Scientist: Which surface does this nanobody cover on its target, a sigma 54 modulation/S30EA ribosomal family protein from Pseudomonadota? Both chains are numbered sequentially, without an antibody scheme.

Target: MQVIVESRSAESSALRSVAENRLRVVLRRLAWRIPKARVSLSDLNGPKGGEDKHVQVELRLTGARPVVVSATGRNWRKAIDTALARASQRVVRTMRRARQATTMAAPDHDFEAV

Starting nanobody: EVQLVESGGGLVQPGRSLTLSCAASGFAVSTFVVGWYRQAPGKQRELVAAIYGGLIRYADSVKGRFTISRDNAKNSIYLQMNSLRPEDTALYYCAALPWDVSSTMYWGQGTQVTVSS

A model of the two together, with the target as the first chain:
Amino acid sequence: MQVIVESRSAESSALRSVAENRLRVVLRRLAWRIPKARVSLSDLNGPKGGEDKHVQVELRLTGARPVVVSATGRNWRKAIDTALARASQRVVRTMRRARQATTMAAPDHDFEAV
Amino acid sequence: EVQLVESGGGLVQPGRSLTLSCAASGFAVSTFVVGWYRQAPGKQRELVAAIYGGLIRYADSVKGRFTISRDNAKNSIYLQMNSLRPEDTALYYCAALPWDVSSTMYWGQGTQVTVSS
Repeated sequence: MQVIVESRSAESSALRSVAENRLRVVLRRLAWRIPKARVSLSDLNGPKGGEDKHVQVELRLTGARPVVVSATGRNWRKAIDTALARASQRVVRTMRRARQATTMAAPDHDFEAV
Repeated sequence: EVQLVESGGGLVQPGRSLTLSCAASGFAVSTFVVGWYRQAPGKQRELVAAIYGGLIRYADSVKGRFTISRDNAKNSIYLQMNSLRPEDTALYYCAALPWDVSSTMYWGQGTQVTVSS
């Protein structure tokens, strides 16, 4: 699984290796279906405070449409972990749809949700 | 109160080495994402190196020449700069990011590194 982390600010540049590590841990059991992953880190310029850390995750899937999700949070850990959890749930849902489609031809693949 | 105090900057010739030090207080360096940034005149501040746990990141322009390290017992962060070039001339900042709490990044005052013949 190739992982690319893009940082939109000087602050988020320090997080590139941390974000990659979190992604590899969270998606470990799904990595065989994900040849390429992209994570974008940005700090929303909101004067109101609150949830201003923004994370977008794009996953290229083998034999399926890409998964694109995003999340915001008050801190980077929350934004990163939320975006990765959403991405994982979307990949599992996508794999279930692919398995249902192959039931018409022949069932030759099963997987578990992570 | 979080404080970061840099030292070790100076004027050096190209090809020489310099070690920057950062003494941290008000937090344990093991608990935040910590590292070094630099800002040259007329340029944006850029990451040089960051460390968190066993994870280390370098800017492409310094890979193989610079080494970041952390001493948890001394609550200190270091940047070993080898094979210095004129383009490494900048104000170098120690920085700490409490990435798992709702807070902003902490900065030291900076230490000047000038690489010139």

Colleague: It covers a helix running from around Ala10 to Asn21, and a neighbouring patch around Trp76 and Arg77. All structures and binding outcomes here are computed, not measured.

Scientist: How would binding shift if the nanobody took on P98D/D100E?

Colleague: It would probably strengthen, so this mutant becomes the incumbent, our best design so far. In CDR3, position 98 has no stable contact either way. Asp100 rests against target Arg77, while Glu100 also forms a salt bridge with it. Binder Val101 gains a backbone hydrogen bond to target Asn75, and binder Ser103 now meets that asparagine and hydrogen-bonds to the target's Trp76 backbone. The loop may sit better, though neither mutation can take sole credit.

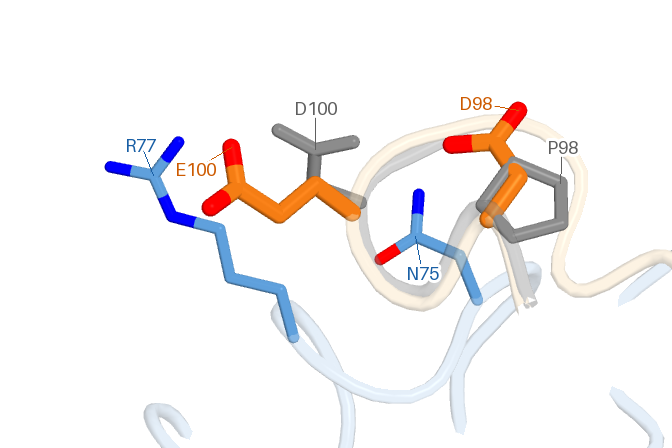
P98D/D100E near target Asn75 and Arg77, with old side chains gray, new ones orange and target residues blue. In every panel, a dashed line is a polar contact in that particular model; a bond that most other predictions lack is treated as absent in the text.

Scientist: Gain, loss or no change from W99Q?

Colleague: A large predicted loss. Binder Trp99 lies against target Leu15, Val18, Trp76, Arg77 and Ile80, with backbone hydrogen bonds to Trp76 and Arg77. Glutamine yields no reliable pose, probably because a smaller, polar side chain cannot fill this largely hydrophobic site.

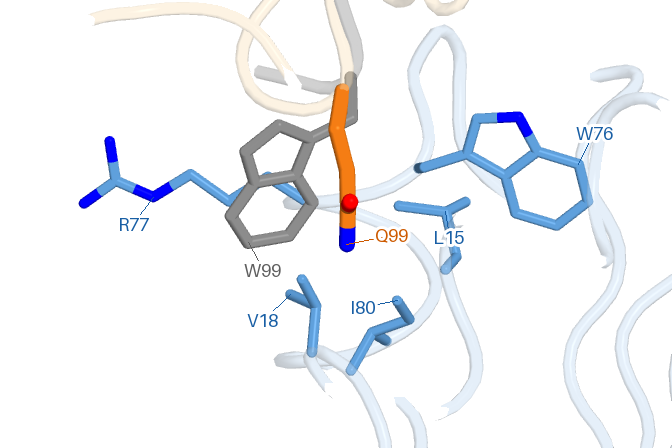
W99Q overlaid on the earlier pose, with target Leu15, Val18, Trp76, Arg77 and Ile80.

Scientist: Does S103A/M105I retain less affinity than the incumbent?

Colleague: Yes, it is predicted to retain less. Binder Ala103 still touches target Lys53 but loses serine's contact with Asn75 and hydrogen bond to Trp76. Isoleucine, like methionine, meets target Glu11. The missing hydroxyl is a plausible cause, though it isn't isolated.

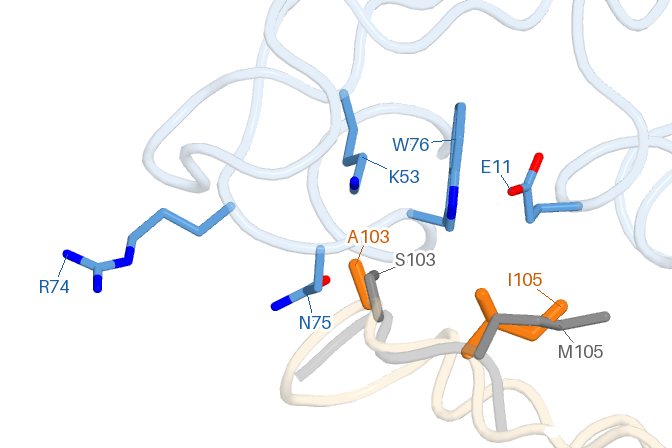
S103A/M105I beside target Glu11, Lys53, Asn75 and Trp76.

Scientist: If Y52F/L55S went in, would the complex be more or less stable?

Colleague: Far less stable, by prediction. In CDR2, Phe52 keeps tyrosine's contact with target Val18. But where leucine covers target Ser17, Val18 and Asn21, serine only grazes Ser17 and Asn21. Binder Val101 also loses its hydrogen bond.

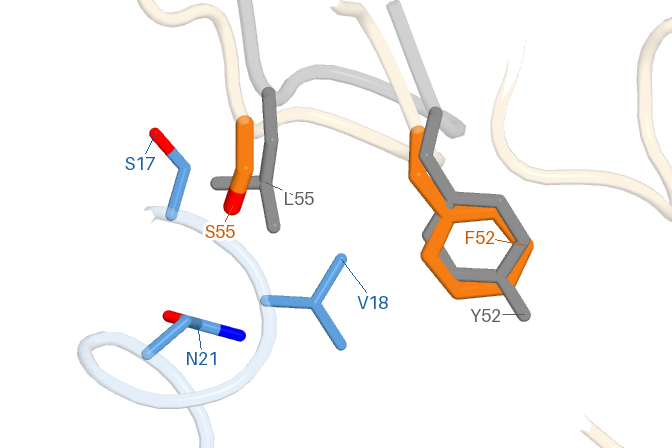
Y52F/L55S beside target Ser17, Val18 and Asn21.

Scientist: How would binding shift with Y52H/L55I?

Colleague: It would likely weaken. Histidine still meets target Val18, whereas isoleucine loses it and keeps Ser17 and Asn21. Leucine's shape may fit the helix better, although the more polar histidine could contribute too.

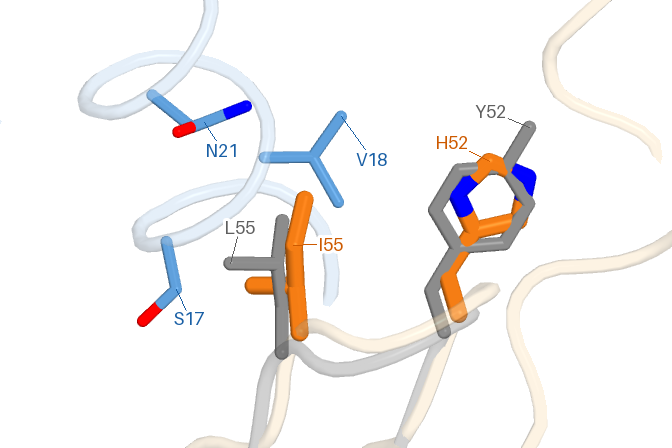
Y52H/L55I beside target Ser17, Val18 and Asn21.

Scientist: Gain, loss or no change from M105W?

Colleague: A predicted loss. Tryptophan keeps methionine's contact with target Glu11 and adds Ala14, while binder Tyr37 also settles against that glutamate. However, binder Leu97 parts from target Trp76, so the bulky ring may disturb nearby packing.

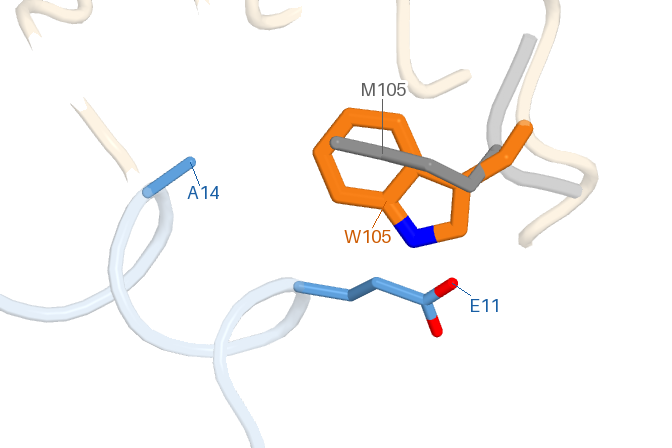
M105W beside target Glu11 and Ala14.

Scientist: Does W99E/V101Y retain less affinity than the incumbent?

Colleague: Yes, far less is expected, and no dependable pose emerges. The incumbent uses these positions for tryptophan's broad packing and valine's backbone bond to target Asn75. Putting a charge beside target Leu15 and Val18 is probably costly, while tyrosine's share is unknown.

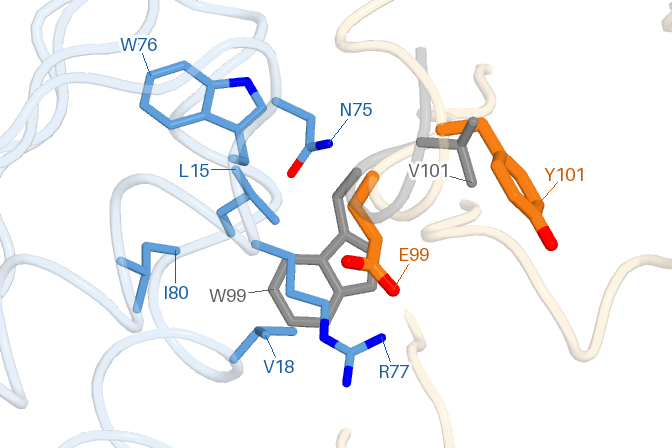
W99E/V101Y overlaid on the earlier pose, with target Leu15, Val18, Asn75 and Trp76.

Scientist: With L55S alone, would the complex be more or less stable?

Colleague: Less stable, as modelled. Leucine's packing along the helix again shrinks to a brush with target Ser17 and Asn21. The loss is milder than with Y52F/L55S, suggesting that the hydroxyl of binder Tyr52 helps, at least alongside Ser55.

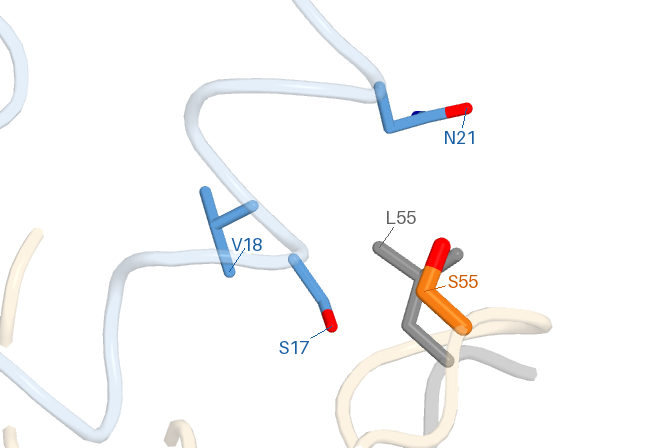
L55S beside target Ser17, Val18 and Asn21.

Scientist: How would binding shift with R57L?

Colleague: It would probably strengthen, making this the new incumbent. Arg57 in CDR2 hydrogen-bonds to target Ser17 but presses its positive charge close to target Arg16. Leucine gives up the bond and keeps the Arg16 contact. Relief from repulsion apparently outweighs the lost bond.

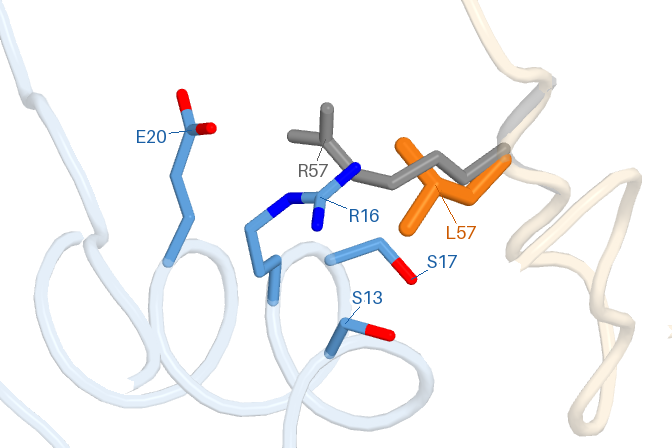
R57L beside target Ser13, Arg16, Ser17 and Glu20.

Scientist: Gain, loss or no change from W99Q on this background?

Colleague: Again a large predicted loss. Tryptophan here also reaches target Arg22, while the glutamine mutant cannot be placed with confidence. The CDR2 improvement evidently cannot make up for the ring.

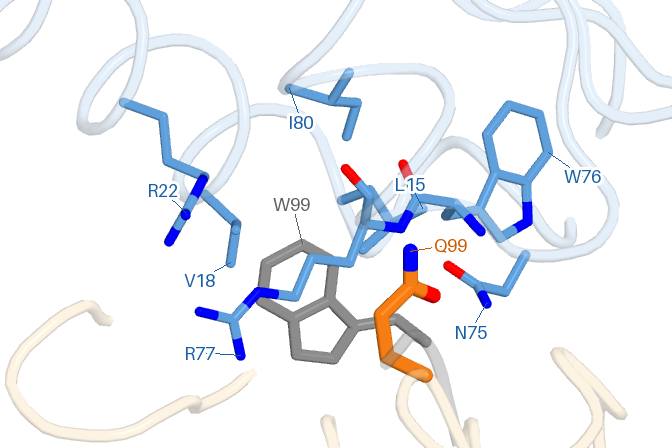
W99Q overlaid on the earlier pose, with target Leu15, Val18, Arg22 and Trp76.

Scientist: Does W99Y/S102W retain less affinity than the incumbent?

Colleague: Yes, the prediction is less. Tyrosine keeps target Leu15, Val18, Trp76 and Arg77, but loses Arg22, Ile80 and the backbone bonds. Binder Leu97 also loses target Trp76. Binder position 102 merely skims target Arg74 as serine, and Arg74 and Asn75 as tryptophan. A smaller aromatic at 99 seems only a partial substitute.

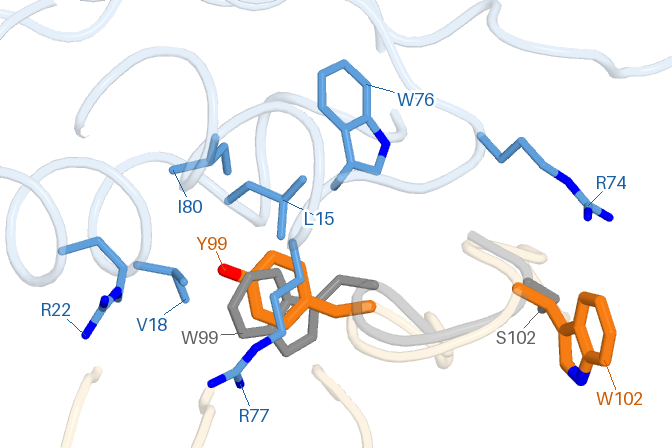
W99Y/S102W beside target Leu15, Val18, Arg22, Arg74, Trp76 and Ile80.

Scientist: If L57R/E100D went in, would the complex be more or less stable?

Colleague: It is predicted to be less stable. Arginine regains its bond to target Ser17 but again crowds Arg16 with like charge, and binder Tyr37 loses a hydrogen bond to the target's Glu11 backbone. Aspartate keeps the salt bridge to target Arg77, so that bridge doesn't require glutamate. Given R57L's result, arginine is the likelier cause.

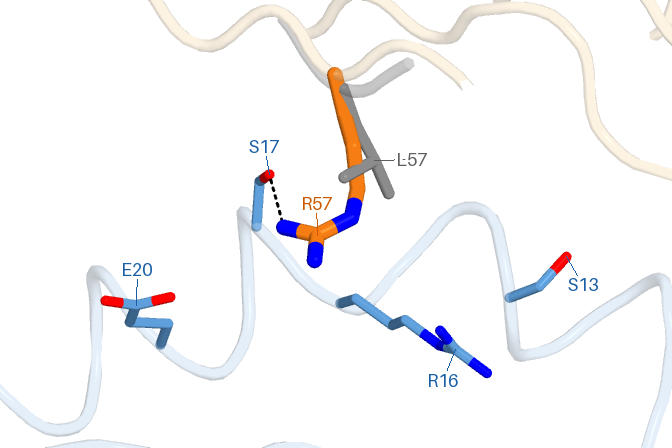
L57R beside target Ser13, Arg16, Ser17 and Glu20.

Scientist: How would binding shift with A50K/S103E?

Colleague: It would likely weaken sharply, with no trustworthy pose. Binder Ala50 sits against target Ala14, where lysine may lack room. Glutamate might also disrupt serine's hydrogen bond to target Trp76. Their effects can't be separated.

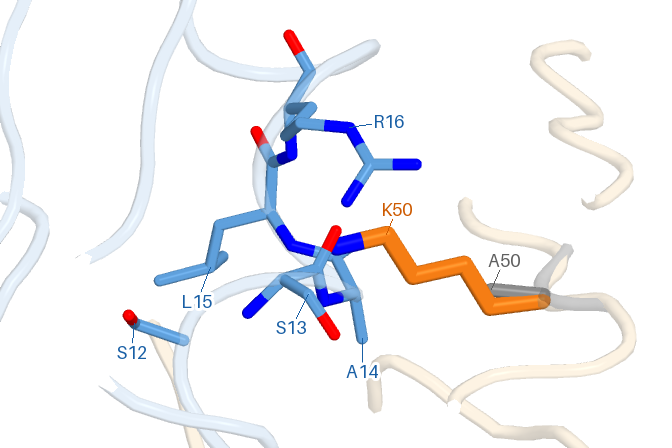
A50K overlaid on the earlier pose, with target Ser12 through Arg16.

Scientist: Gain, loss or no change from V33Y/L57F?

Colleague: A large computed loss, leaving the binding mode uncertain. In the incumbent, Val33 of CDR1 touches target Ala14, and binder Leu57 touches target Arg16. Either new ring could be too bulky against the helix.

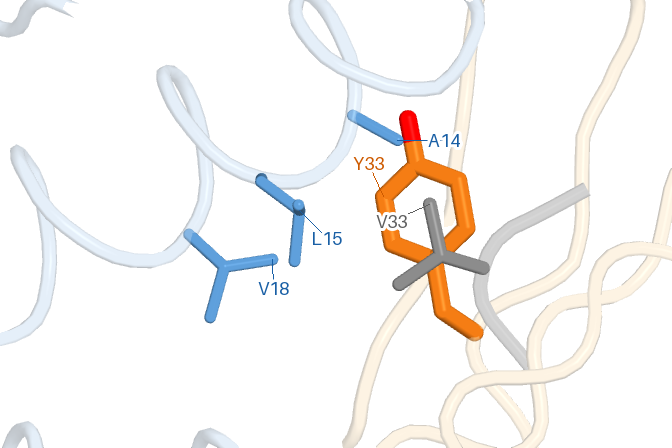
V33Y beside target Ala14, Leu15 and Val18.

Scientist: Does L97G/S103M retain less affinity than the incumbent?

Colleague: Yes, far less by prediction, with no convincing placement. Glycine removes the side chain that meets target Leu15 and Trp76 and may loosen CDR3. Methionine lacks serine's hydroxyl, so both mutations could hurt.

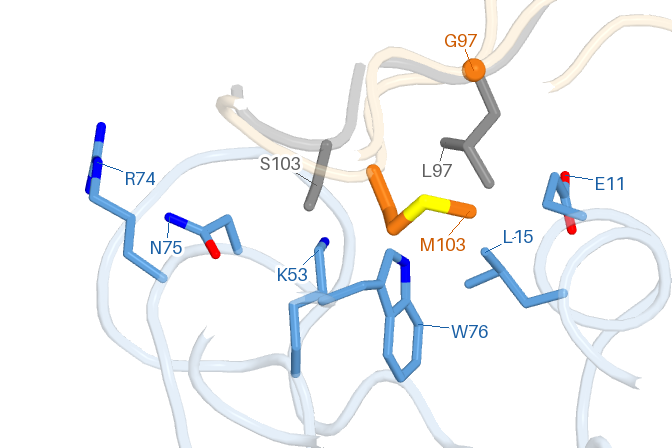
L97G/S103M overlaid on the earlier pose, with target Leu15, Lys53, Asn75 and Trp76.

Scientist: With L97Y/S103Y, would the complex be more or less stable?

Colleague: Less stable, as modelled. Binder Tyr97 keeps target Leu15 but trades Trp76 for Glu11. Binder Tyr103 keeps target Asn75 and gains Arg77, losing Lys53 and the Trp76 bond. Although binder Val33 gains target Leu15, the backbone bonds of binder Trp99 disappear, as does the bond from binder Tyr37 to target Glu11. The larger rings may displace the loop.

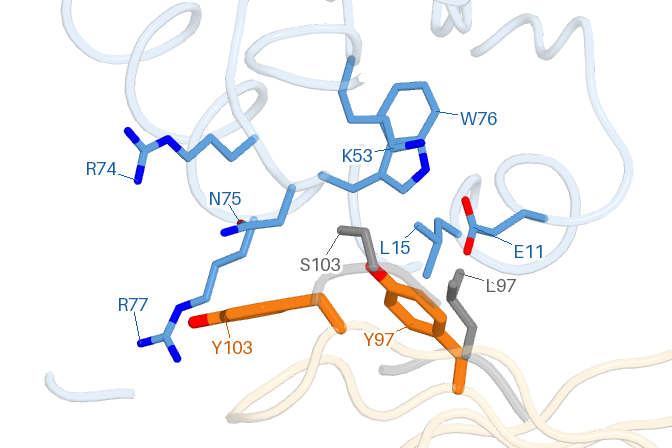
L97Y/S103Y beside target Glu11, Leu15, Lys53, Asn75, Trp76 and Arg77.

Scientist: How would binding shift with Y52F/W99L?

Colleague: It would likely weaken greatly, and no clear pose remains. Leucine is hydrophobic but probably too small to span from target Val18 to Trp76 as tryptophan does. Losing the hydroxyl of binder Tyr52, which also meets that valine, may add to the cost.

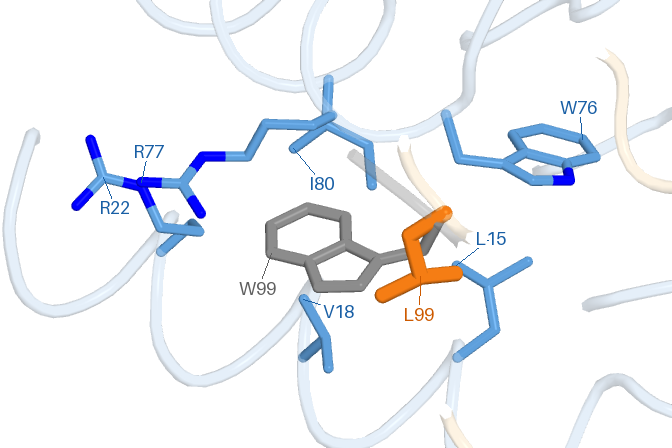
W99L beside target Leu15, Val18, Arg22, Trp76, Arg77 and Ile80.

Scientist: Which design comes out best overall?

Colleague: The one carrying R57L/P98D/D100E, predicted to bind far better than the start, with a confidently modelled interface.

Its sequence: EVQLVESGGGLVQPGRSLTLSCAASGFAVSTFVVGWYRQAPGKQRELVAAIYGGLILYADSVKGRFTISRDNAKNSIYLQMNSLRPEDTALYYCAALDWEVSSTMYWGQGTQVTVSS

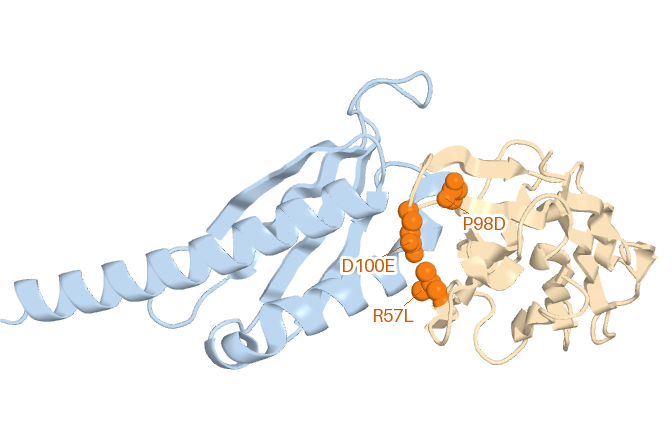
The whole final complex, with the target pale blue, the binder pale orange and side chains changed by R57L/P98D/D100E as orange spheres.

Scientist: So what does this target want from a binder?

Colleague: The predictions favor tryptophan at binder position 99, bridging the target's Leu15 and Val18 to its Trp76 patch, with Leu97 alongside in CDR3. They favor the binder's Asp98 and Glu100 together, placing an acid against target Arg77, and a small hydrogen-bonding serine at 103. Along the target helix, they prefer the binder's Tyr52, a hydrophobic Leu55 and an uncharged Leu57.

They disfavor positive charge beside target Arg16, smaller or polar replacements at binder positions 55 and 99, and tryptophan in place of Met105. Extra bulk at binder positions 33, 50, 97 and 103 also looks risky, though that evidence comes only from paired mutations.